# Mutating a minibinder against Bifidobacterium arsenate reductase

The starting design was a 65-residue helical minibinder, modelled with its second and third helices lying against arsenate reductase from Bifidobacterium.

Target sequence: MNDIETPIATIDPAQQNGKPLFVCYSRCSNCAKARAWLNEHNIDFTERDIKDDNPTTAELDRWHKKSGLPLKRFFNTSGQLYRNLGLKDKLTSMNEHEQLEILSTDGMLVKRPIVVNANTILVGFSPEAWSSALARTEDRIE

Starting binder: SRYRRRFRRFRRIFLEMMPEKRSDYEEVAEELSLETEEDFYDLMEFAQEVMTPEQFREFYRRVYA

A model of the two together, with the target as the first chain:
Amino acid sequence: MNDIETPIATIDPAQQNGKPLFVCYSRCSNCAKARAWLNEHNIDFTERDIKDDNPTTAELDRWHKKSGLPLKRFFNTSGQLYRNLGLKDKLTSMNEHEQLEILSTDGMLVKRPIVVNANTILVGFSPEAWSSALARTEDRIE
Amino acid sequence: SRYRRRFRRFRRIFLEMMPEKRSDYEEVAEELSLETEEDFYDLMEFAQEVMTPEQFREFYRRVYA
């Protein structure tokens, strides 16, 4: 009963000042669209470069579990590094620890953008998913 | 899909500019299913990664023209 009545919304250690963390790559067009979306919806956030300050195994483990998404969703499957490493054929033989380890080796393997927030983790930009997760009911009333 | 014309335009322009990457394109397109706006964004990211910055600027201009 308490677990249902009092959802556990915990600020992730990677968040700064309790703000949503926006993990992105500066030359990524999806990230540019997502940034514009956040600004349009007046969401204050901190920004983190996925290449220069890539996610750690511990961070990815926490984020993937909070998201409820399978760990494969955190792989940049359209990316050149993913294809060059042959990961499409290898993932089915890798356990979760092995997948977390390889994801943490290079930020270019990680799907972007990622939003890390107390209530939700978003992976990849989708206006519909981001509206459902980040836009409050009061934001619809003008 | 409401995005079908945009996916066809992407494919045409991409293969004109990067004919040697046809098999890479087909692999990515198969995995994405090409049905949603996120799929199109992922295709654009694929193009950005296999092209030089100069090639991608030209590609982007043609696709969004």
């Amino acid at each position: 009963m308490n677990d249902i009545e009092t959802p556990i919304a915990t600020i992730d250690p990677a968040q700064q000042n309790g703000k949503p963390l926006f993990v992105c790559y500066s030359r990524c067009s999806n990230c540019a669209k997502a940034r514009a979306w956040l600004n349009e919806h007046n969401i204050d956030f901190t920004e983190r470069d996925i290449k220069d300050d890539n996610p750690t195994t511990a961070e990815l483990d926490r984020w993937h579990k909070k998201s409820g998404l399978p760990l494969k969703r955190f792989f940049n499957t359209s990316g050149q590094l993913y294809r060059n490493l042959g990961l499409k054929d290898k993932l089915t033989s890798m356990n979760e620890h092995e997948q977390l380890e390889i994801l943490s080796t290079d930020g270019m393997l990680v799907k972007r953008p990622i939003v890390v927030n107390a209530n939700t983790i978003l992976v990849g930009f989708s206006p519909e998913a981001w509206s459902s997760a980040l836009a409050r009911t009061e934001d619809r009333i003008e | 899909s409401r995005y079908r014309r945009r996916f066809r335009r992407f494919r045409r322009i991409f293969l004109e500019m990067m004919p040697e990457k046809r098999s890479d394109y087909e692999e990515v397109a198969e995995e994405l299913s090409l049905e949603t706006e996120e799929d199109f964004y992922d295709l654009m990211e694929f193009a950005q990664e296999v092209m030089t910055p100069e090639q991608f600027r030209e590609f982007y201009r043609r696709v969004y023209a």

Helix 3 presented acidic side chains to a basic target loop: Glu38 and Asp42 formed salt bridges with target Lys111, and Glu45 and Glu49 with target Arg112. On the same helix, Tyr41 rested against target Asn30, Lys33 and Phe125, and Phe46 against target Arg83. Helix 2 contributed Val28 and Glu31.

All structures and outcomes here were computed, not measured, with each effect inferred by comparing how predicted interfaces scored. Each mutant was made from, and compared with, the best design up to that point, called the template.

## E45K

E45K was predicted to be damaging. Glu45, on binder helix 3, had paired with target Arg112, and with lysine the binder could not be placed reliably. A long, positive side chain was probably a poor neighbor for that arginine.

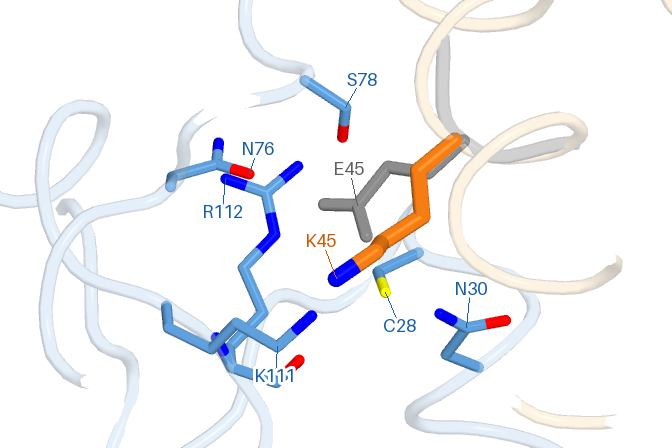
E45K overlaid on the template pose, with the old side chain gray, the new one orange and target residues, including Lys111 and Arg112, blue. Each close-up shows one of several predicted models, with close polar atoms joined by dashes; the text counts only contacts that most of the models share.

## E31M+E37R

E31M+E37R was predicted to be tolerated, with no gain, so the template stayed. On helix 2, Glu31 had bridged to target Lys72 and touched Thr77, whereas methionine lay against target Tyr82, Arg83 and Lys88. On helix 3, Glu37 had grazed target Pro127, and arginine paired with target Glu128. These gains may have been offset by losing the binder's Glu38 salt bridge to target Lys111 and its Asp42 hydrogen bond to target Asn30.

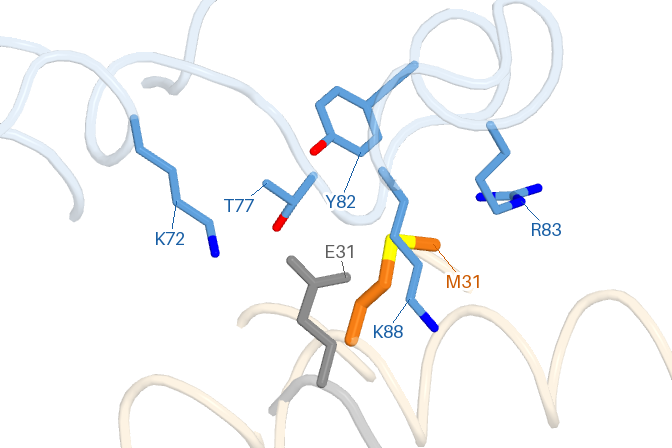
E31M among target Lys72, Thr77, Tyr82, Arg83 and Lys88.

## E31K

Predicted affinity was lower for E31K. The mutation reversed the charge that had paired with target Lys72, and no dependable binding mode emerged. Repulsion from the target's nearby lysines was a plausible cause.

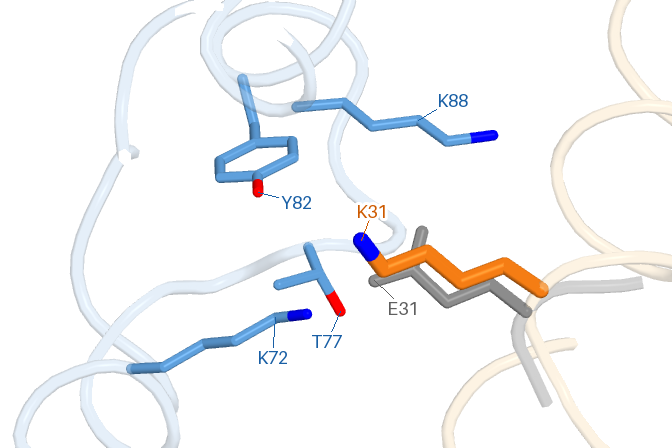
E31K with target Lys72, Thr77, Tyr82 and Lys88.

## D42H+F46Y

The predicted effect of D42H+F46Y was negative. Binder Asp42 had engaged target Asn30 and Lys111, while binder Phe46 had leaned on target Arg83. The mutant's placement was uncertain, and either the lost carboxylate or the added ring hydroxyl could have been responsible.

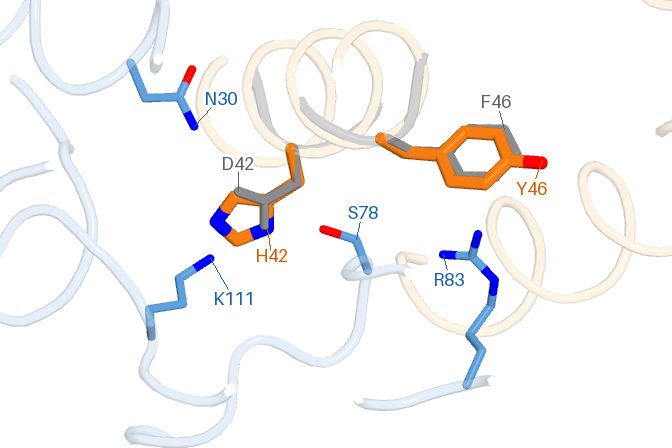
D42H+F46Y on the template pose, near target Asn30, Arg83 and Lys111.

## Q48K

Q48K was inferior by the score. Gln48 on helix 3 had hydrogen-bonded to the backbone of target Arg27 and Ser29, while the mutant had no trustworthy pose. Lysine cannot accept hydrogen bonds as glutamine can, which may have mattered here.

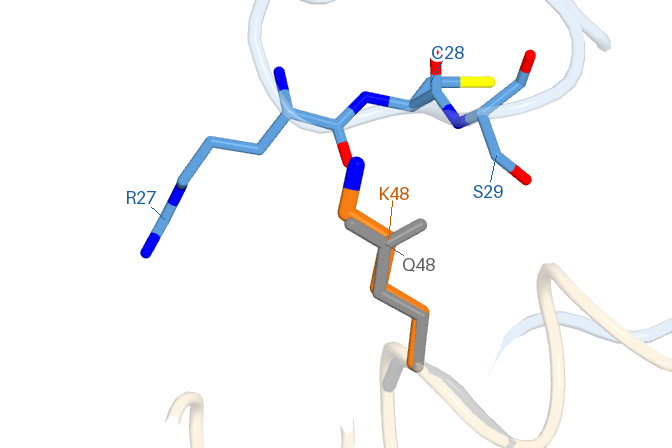
Q48K on the template pose, beside target Arg27, Cys28 and Ser29.

## E45Y

E45Y was expected to reduce affinity. It removed the carboxylate facing target Arg112 and left the docking unresolved. An aromatic ring may have been too bulky for this polar site.

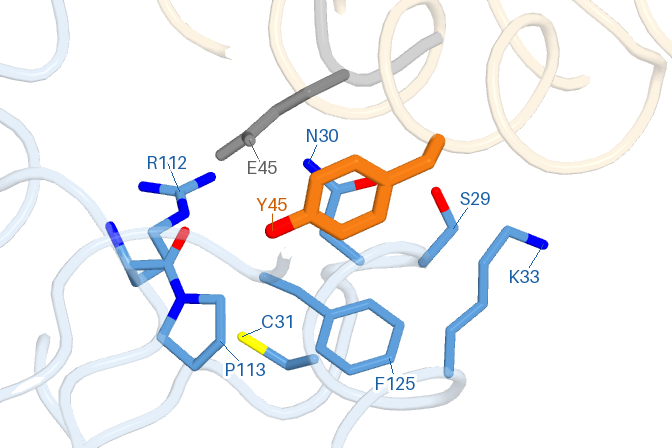
E45Y on the template pose, with target Asn30, Lys33, Arg112 and Phe125.

## V28E

For V28E, the predicted effect was negative. Val28 on helix 2 had nestled against target Ser78 and Arg83, and no reliable pose showed glutamate pairing with that arginine. Compact, nonpolar packing seemed to suit the spot better than a complementary charge.

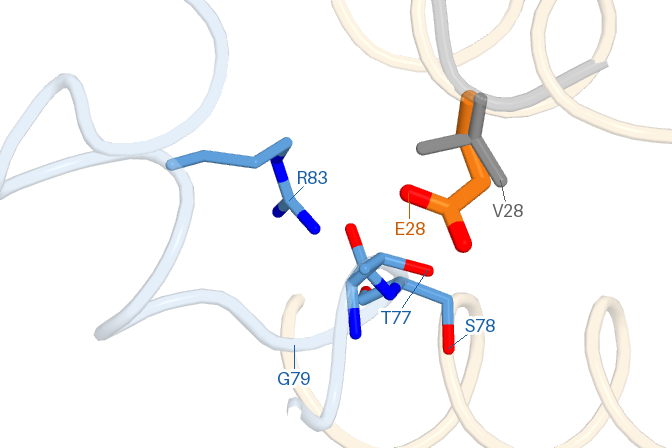
V28E on the template pose, near target Ser78, Gly79 and Arg83.

## E38M+F46L

E38M+F46L was predicted to be damaging. Helix 3 lost both a charge that had paired with target Lys111 and the ring that had lain against target Arg83. The complex became uncertain, and the two effects could not be separated.

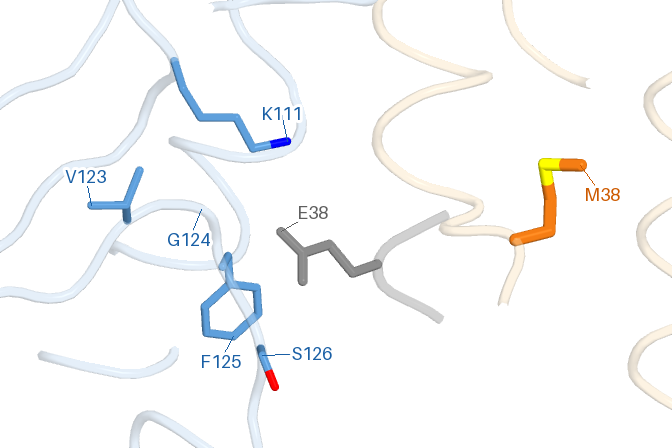
E38M on the template pose, near target Lys111, Phe125 and Ser126.

## E45Q+E49P

Predicted affinity fell with E45Q+E49P. Both binder glutamates had bridged to target Arg112, and Glu49 had also bonded to the backbone of target Gln80. The mutant found no convincing pose. Proline may have distorted helix 3 as well as removing contacts, but neither mutation was tested alone.

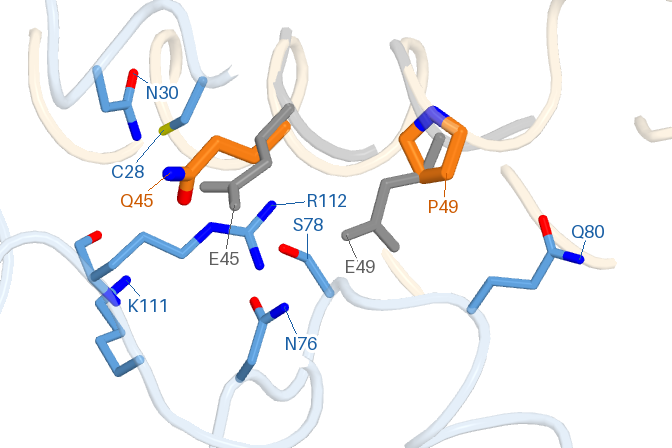
E45Q+E49P on the template pose, with target Asn76, Gln80 and Arg112.

## D24Y

D24Y left predicted affinity essentially unchanged and was not kept. Asp24 on helix 2 had only brushed target Arg83. Tyrosine packed against target Gln80 and Arg83 and hydrogen-bonded to the target backbone at Gly79 and Gln80. However, binder Glu38 lost its salt bridge and binder Asp42 its bond to target Asn30, possibly cancelling the benefit.

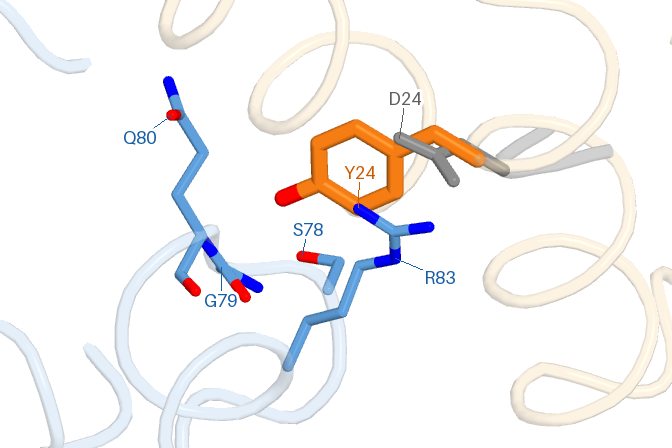
D24Y beside target Ser78, Gly79, Gln80 and Arg83.

## E38H

By the score, E38H was inferior. The glutamate that had paired with target Lys111 was gone, and the binder's position became doubtful. That bridge had also vanished in tolerated mutants, so histidine's shape may have mattered as well.

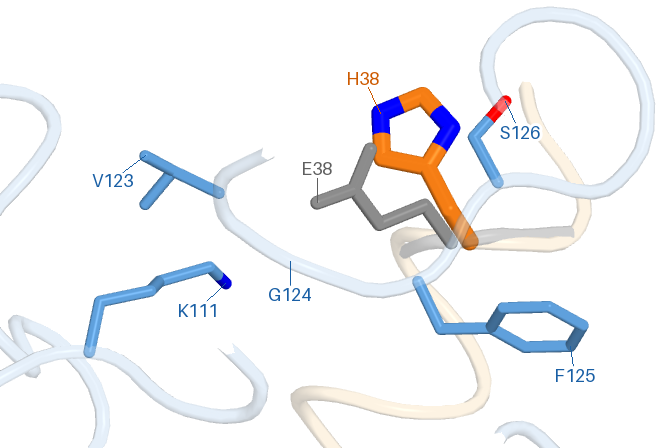
E38H on the template pose, near target Lys111, Gly124 and Phe125.

## E45A

E45A had lower predicted affinity. Alanine offered nothing to replace the bridge to target Arg112, and no clear docking emerged. Since even a small residue fared poorly, the site appeared to need polar contacts.

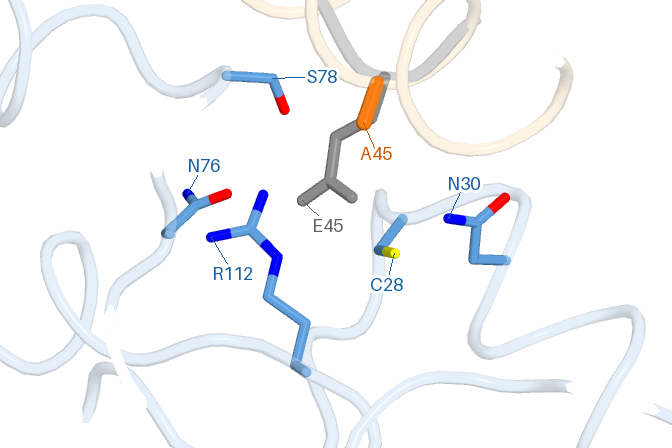
E45A on the template pose, among target Asn30, Asn76, Ser78 and Arg112.

## E27A

E27A was predicted to be advantageous and became the template. Glu27 on helix 2 had made only glancing contact with target Lys88, and alanine made no consistent contact at all. The contacts did not explain the gain.

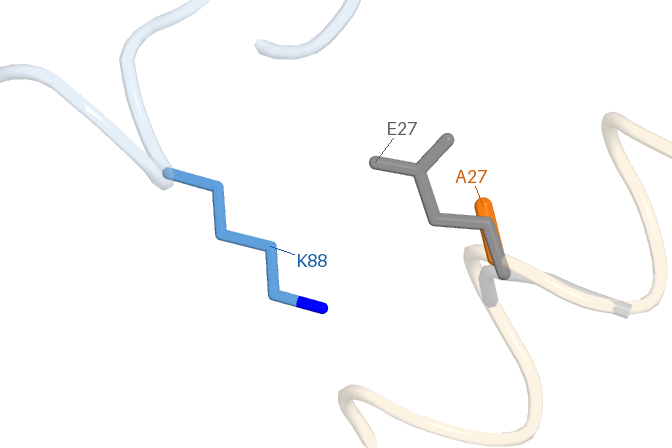
E27A with target Lys88.

## A27F

A27F was expected to enhance affinity and was carried forward. Where alanine had not engaged the target, phenylalanine settled against target Tyr82, Arg83 and Lys88. The ring probably made use of the tyrosine and the hydrocarbon stems of the basic residues. Binder Leu32 also gained contact with target Ser78, and binder Glu38 a hydrogen bond to the backbone of target Phe125.

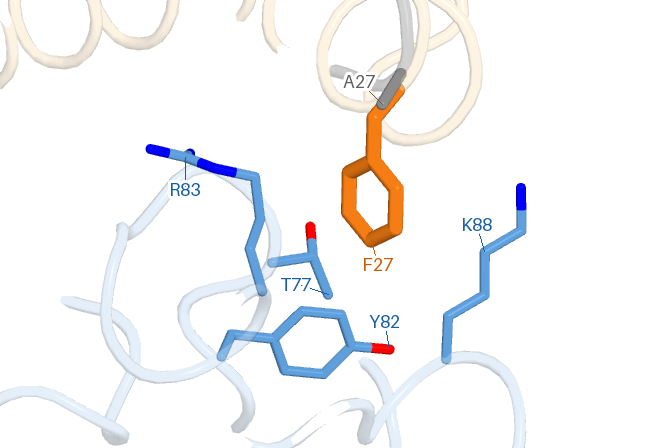
A27F among target Thr77, Tyr82, Arg83 and Lys88.

## R8E+Q48E

The predicted effect of R8E+Q48E was positive, and both mutations entered the template. Binder Gln48 had by then only skimmed target Arg27, whereas glutamate hydrogen-bonded to both the backbone and side chain of target Ser29. Position 8, on helix 1, made no lasting contact before or after, so Q48E was the likelier contributor, though it was not isolated. The gain came despite binder Glu38 losing its contacts with target Lys111, Gly124 and Phe125.

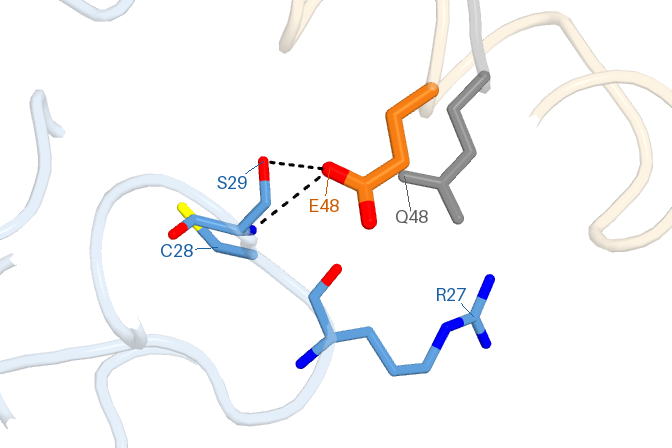
Q48E beside target Arg27, Cys28 and Ser29.

## E45N

Predicted affinity was higher with E45N, which was retained. Glutamate had bonded to target Asn30 and bridged to Arg112, while asparagine hydrogen-bonded to target Asn76, Ser78 and Arg112. A short amide that both donates and accepts apparently suited these loops better than a charge. Elsewhere, binder Glu31 gained a bond to target Tyr82, the binder's Asp42 backbone bonded to target Ser78, and binder Glu48 met target Cys28. Binder Glu49 stopped packing against target Gln80.

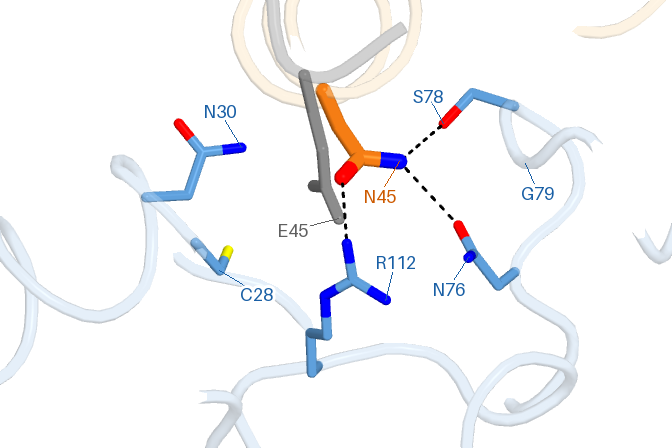
E45N among target Asn30, Asn76, Ser78 and Arg112.

## N45V+E48Q

N45V+E48Q was predicted to be severely damaging. Valine could not reproduce asparagine's hydrogen bonds to the target loops, and glutamine removed the charge beside target Ser29. No credible pose remained. Both losses may have contributed, in unknown proportions.

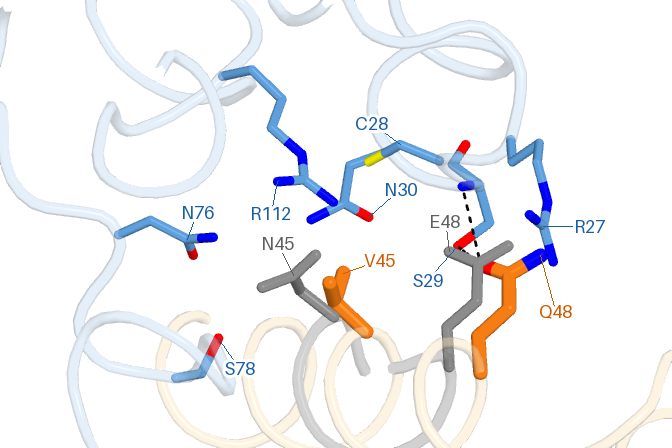
N45V+E48Q with target Ser29, Asn76, Ser78 and Arg112.

## N45H

N45H was far inferior by the score. Histidine only grazed the target residues that asparagine had bonded to, and binder Glu49 lost its links to target Asn76, Gln80 and Arg112. The larger ring probably disturbed the surrounding network, suggesting that polarity without fit was insufficient.

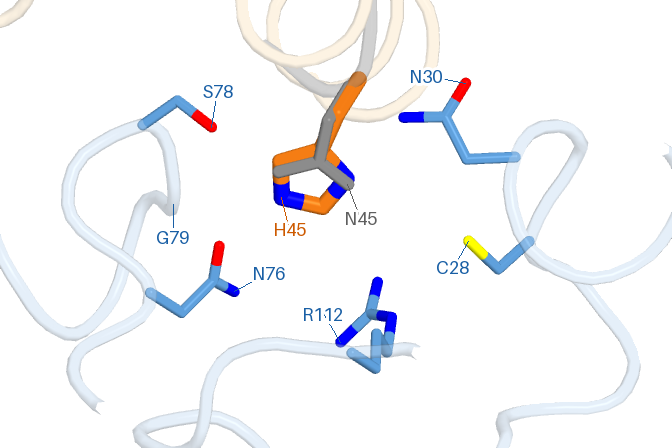
N45H among target Asn30, Asn76, Ser78, Gly79 and Arg112.

## E31D

E31D was expected to enhance affinity and was adopted. Glutamate had bridged to target Lys72, bonded to Tyr82 and touched Thr77 and Lys88. Aspartate instead lay against target Lys88 and formed a salt bridge with it, while binder Tyr41 lost contact with target Pro127. The shorter acid had fewer partners but may have placed its charge better.

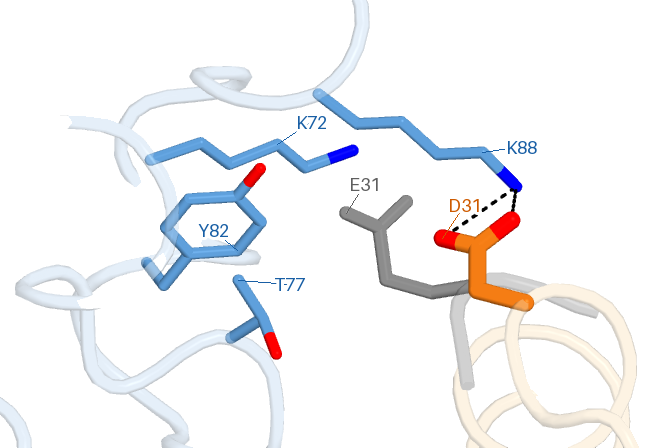
E31D with target Lys72, Thr77, Tyr82 and Lys88.

## R8E+E27F+E31D+E45N+Q48E

The best design carried R8E+E27F+E31D+E45N+Q48E. Its predicted affinity was far higher than that of the starting design, and its interface was modelled with confidence.

Final binder: SRYRRRFERFRRIFLEMMPEKRSDYEFVAEDLSLETEEDFYDLMNFAEEVMTPEQFREFYRRVYA

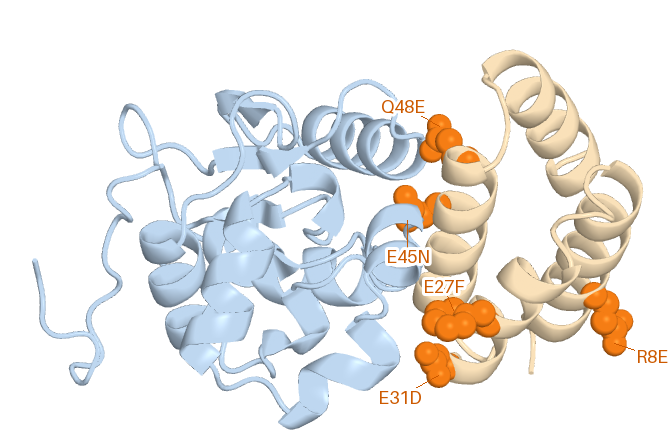
The final complex, with the target pale blue, the binder pale orange and side chains that differ from the start as orange spheres.

## What the predictions favored

On binder helix 3, the predictions favored closely fitted polar groups. Asn45 linked target Asn76, Ser78 and Arg112, flanked by acids: Asp42 toward target Lys111, Glu48 toward target Ser29 and Glu49 toward target Arg112. Binder Glu38 ended up bonded to target Ser126. Aromatic packing came from binder Tyr41 and Phe46, while on helix 4, Phe56 met target Ser29 and Tyr60 bonded to target Lys33. Binder positions 41, 56 and 60 were never varied, and 42, 46 and 49 changed only in double mutants, so their requirements were less certain.

On helix 2, the preferred arrangement was an aromatic ring at 27 and a compact nonpolar residue at 28, both against target Arg83. Acids at 30 and 31 paired with target Lys88, with aspartate preferred at 31.

The predictions argued against lysine at binder positions 31, 45 and 48, glutamate at 28, histidine at 38, and either a ring or alanine at 45. Extra contacts at 24 or 37 brought no net gain in mutants that also lost helix 3 bonds. Overall, this basic surface favored a largely acidic partner, but at 27, 28 and 45, packing or hydrogen-bond fit appeared to count for more than charge.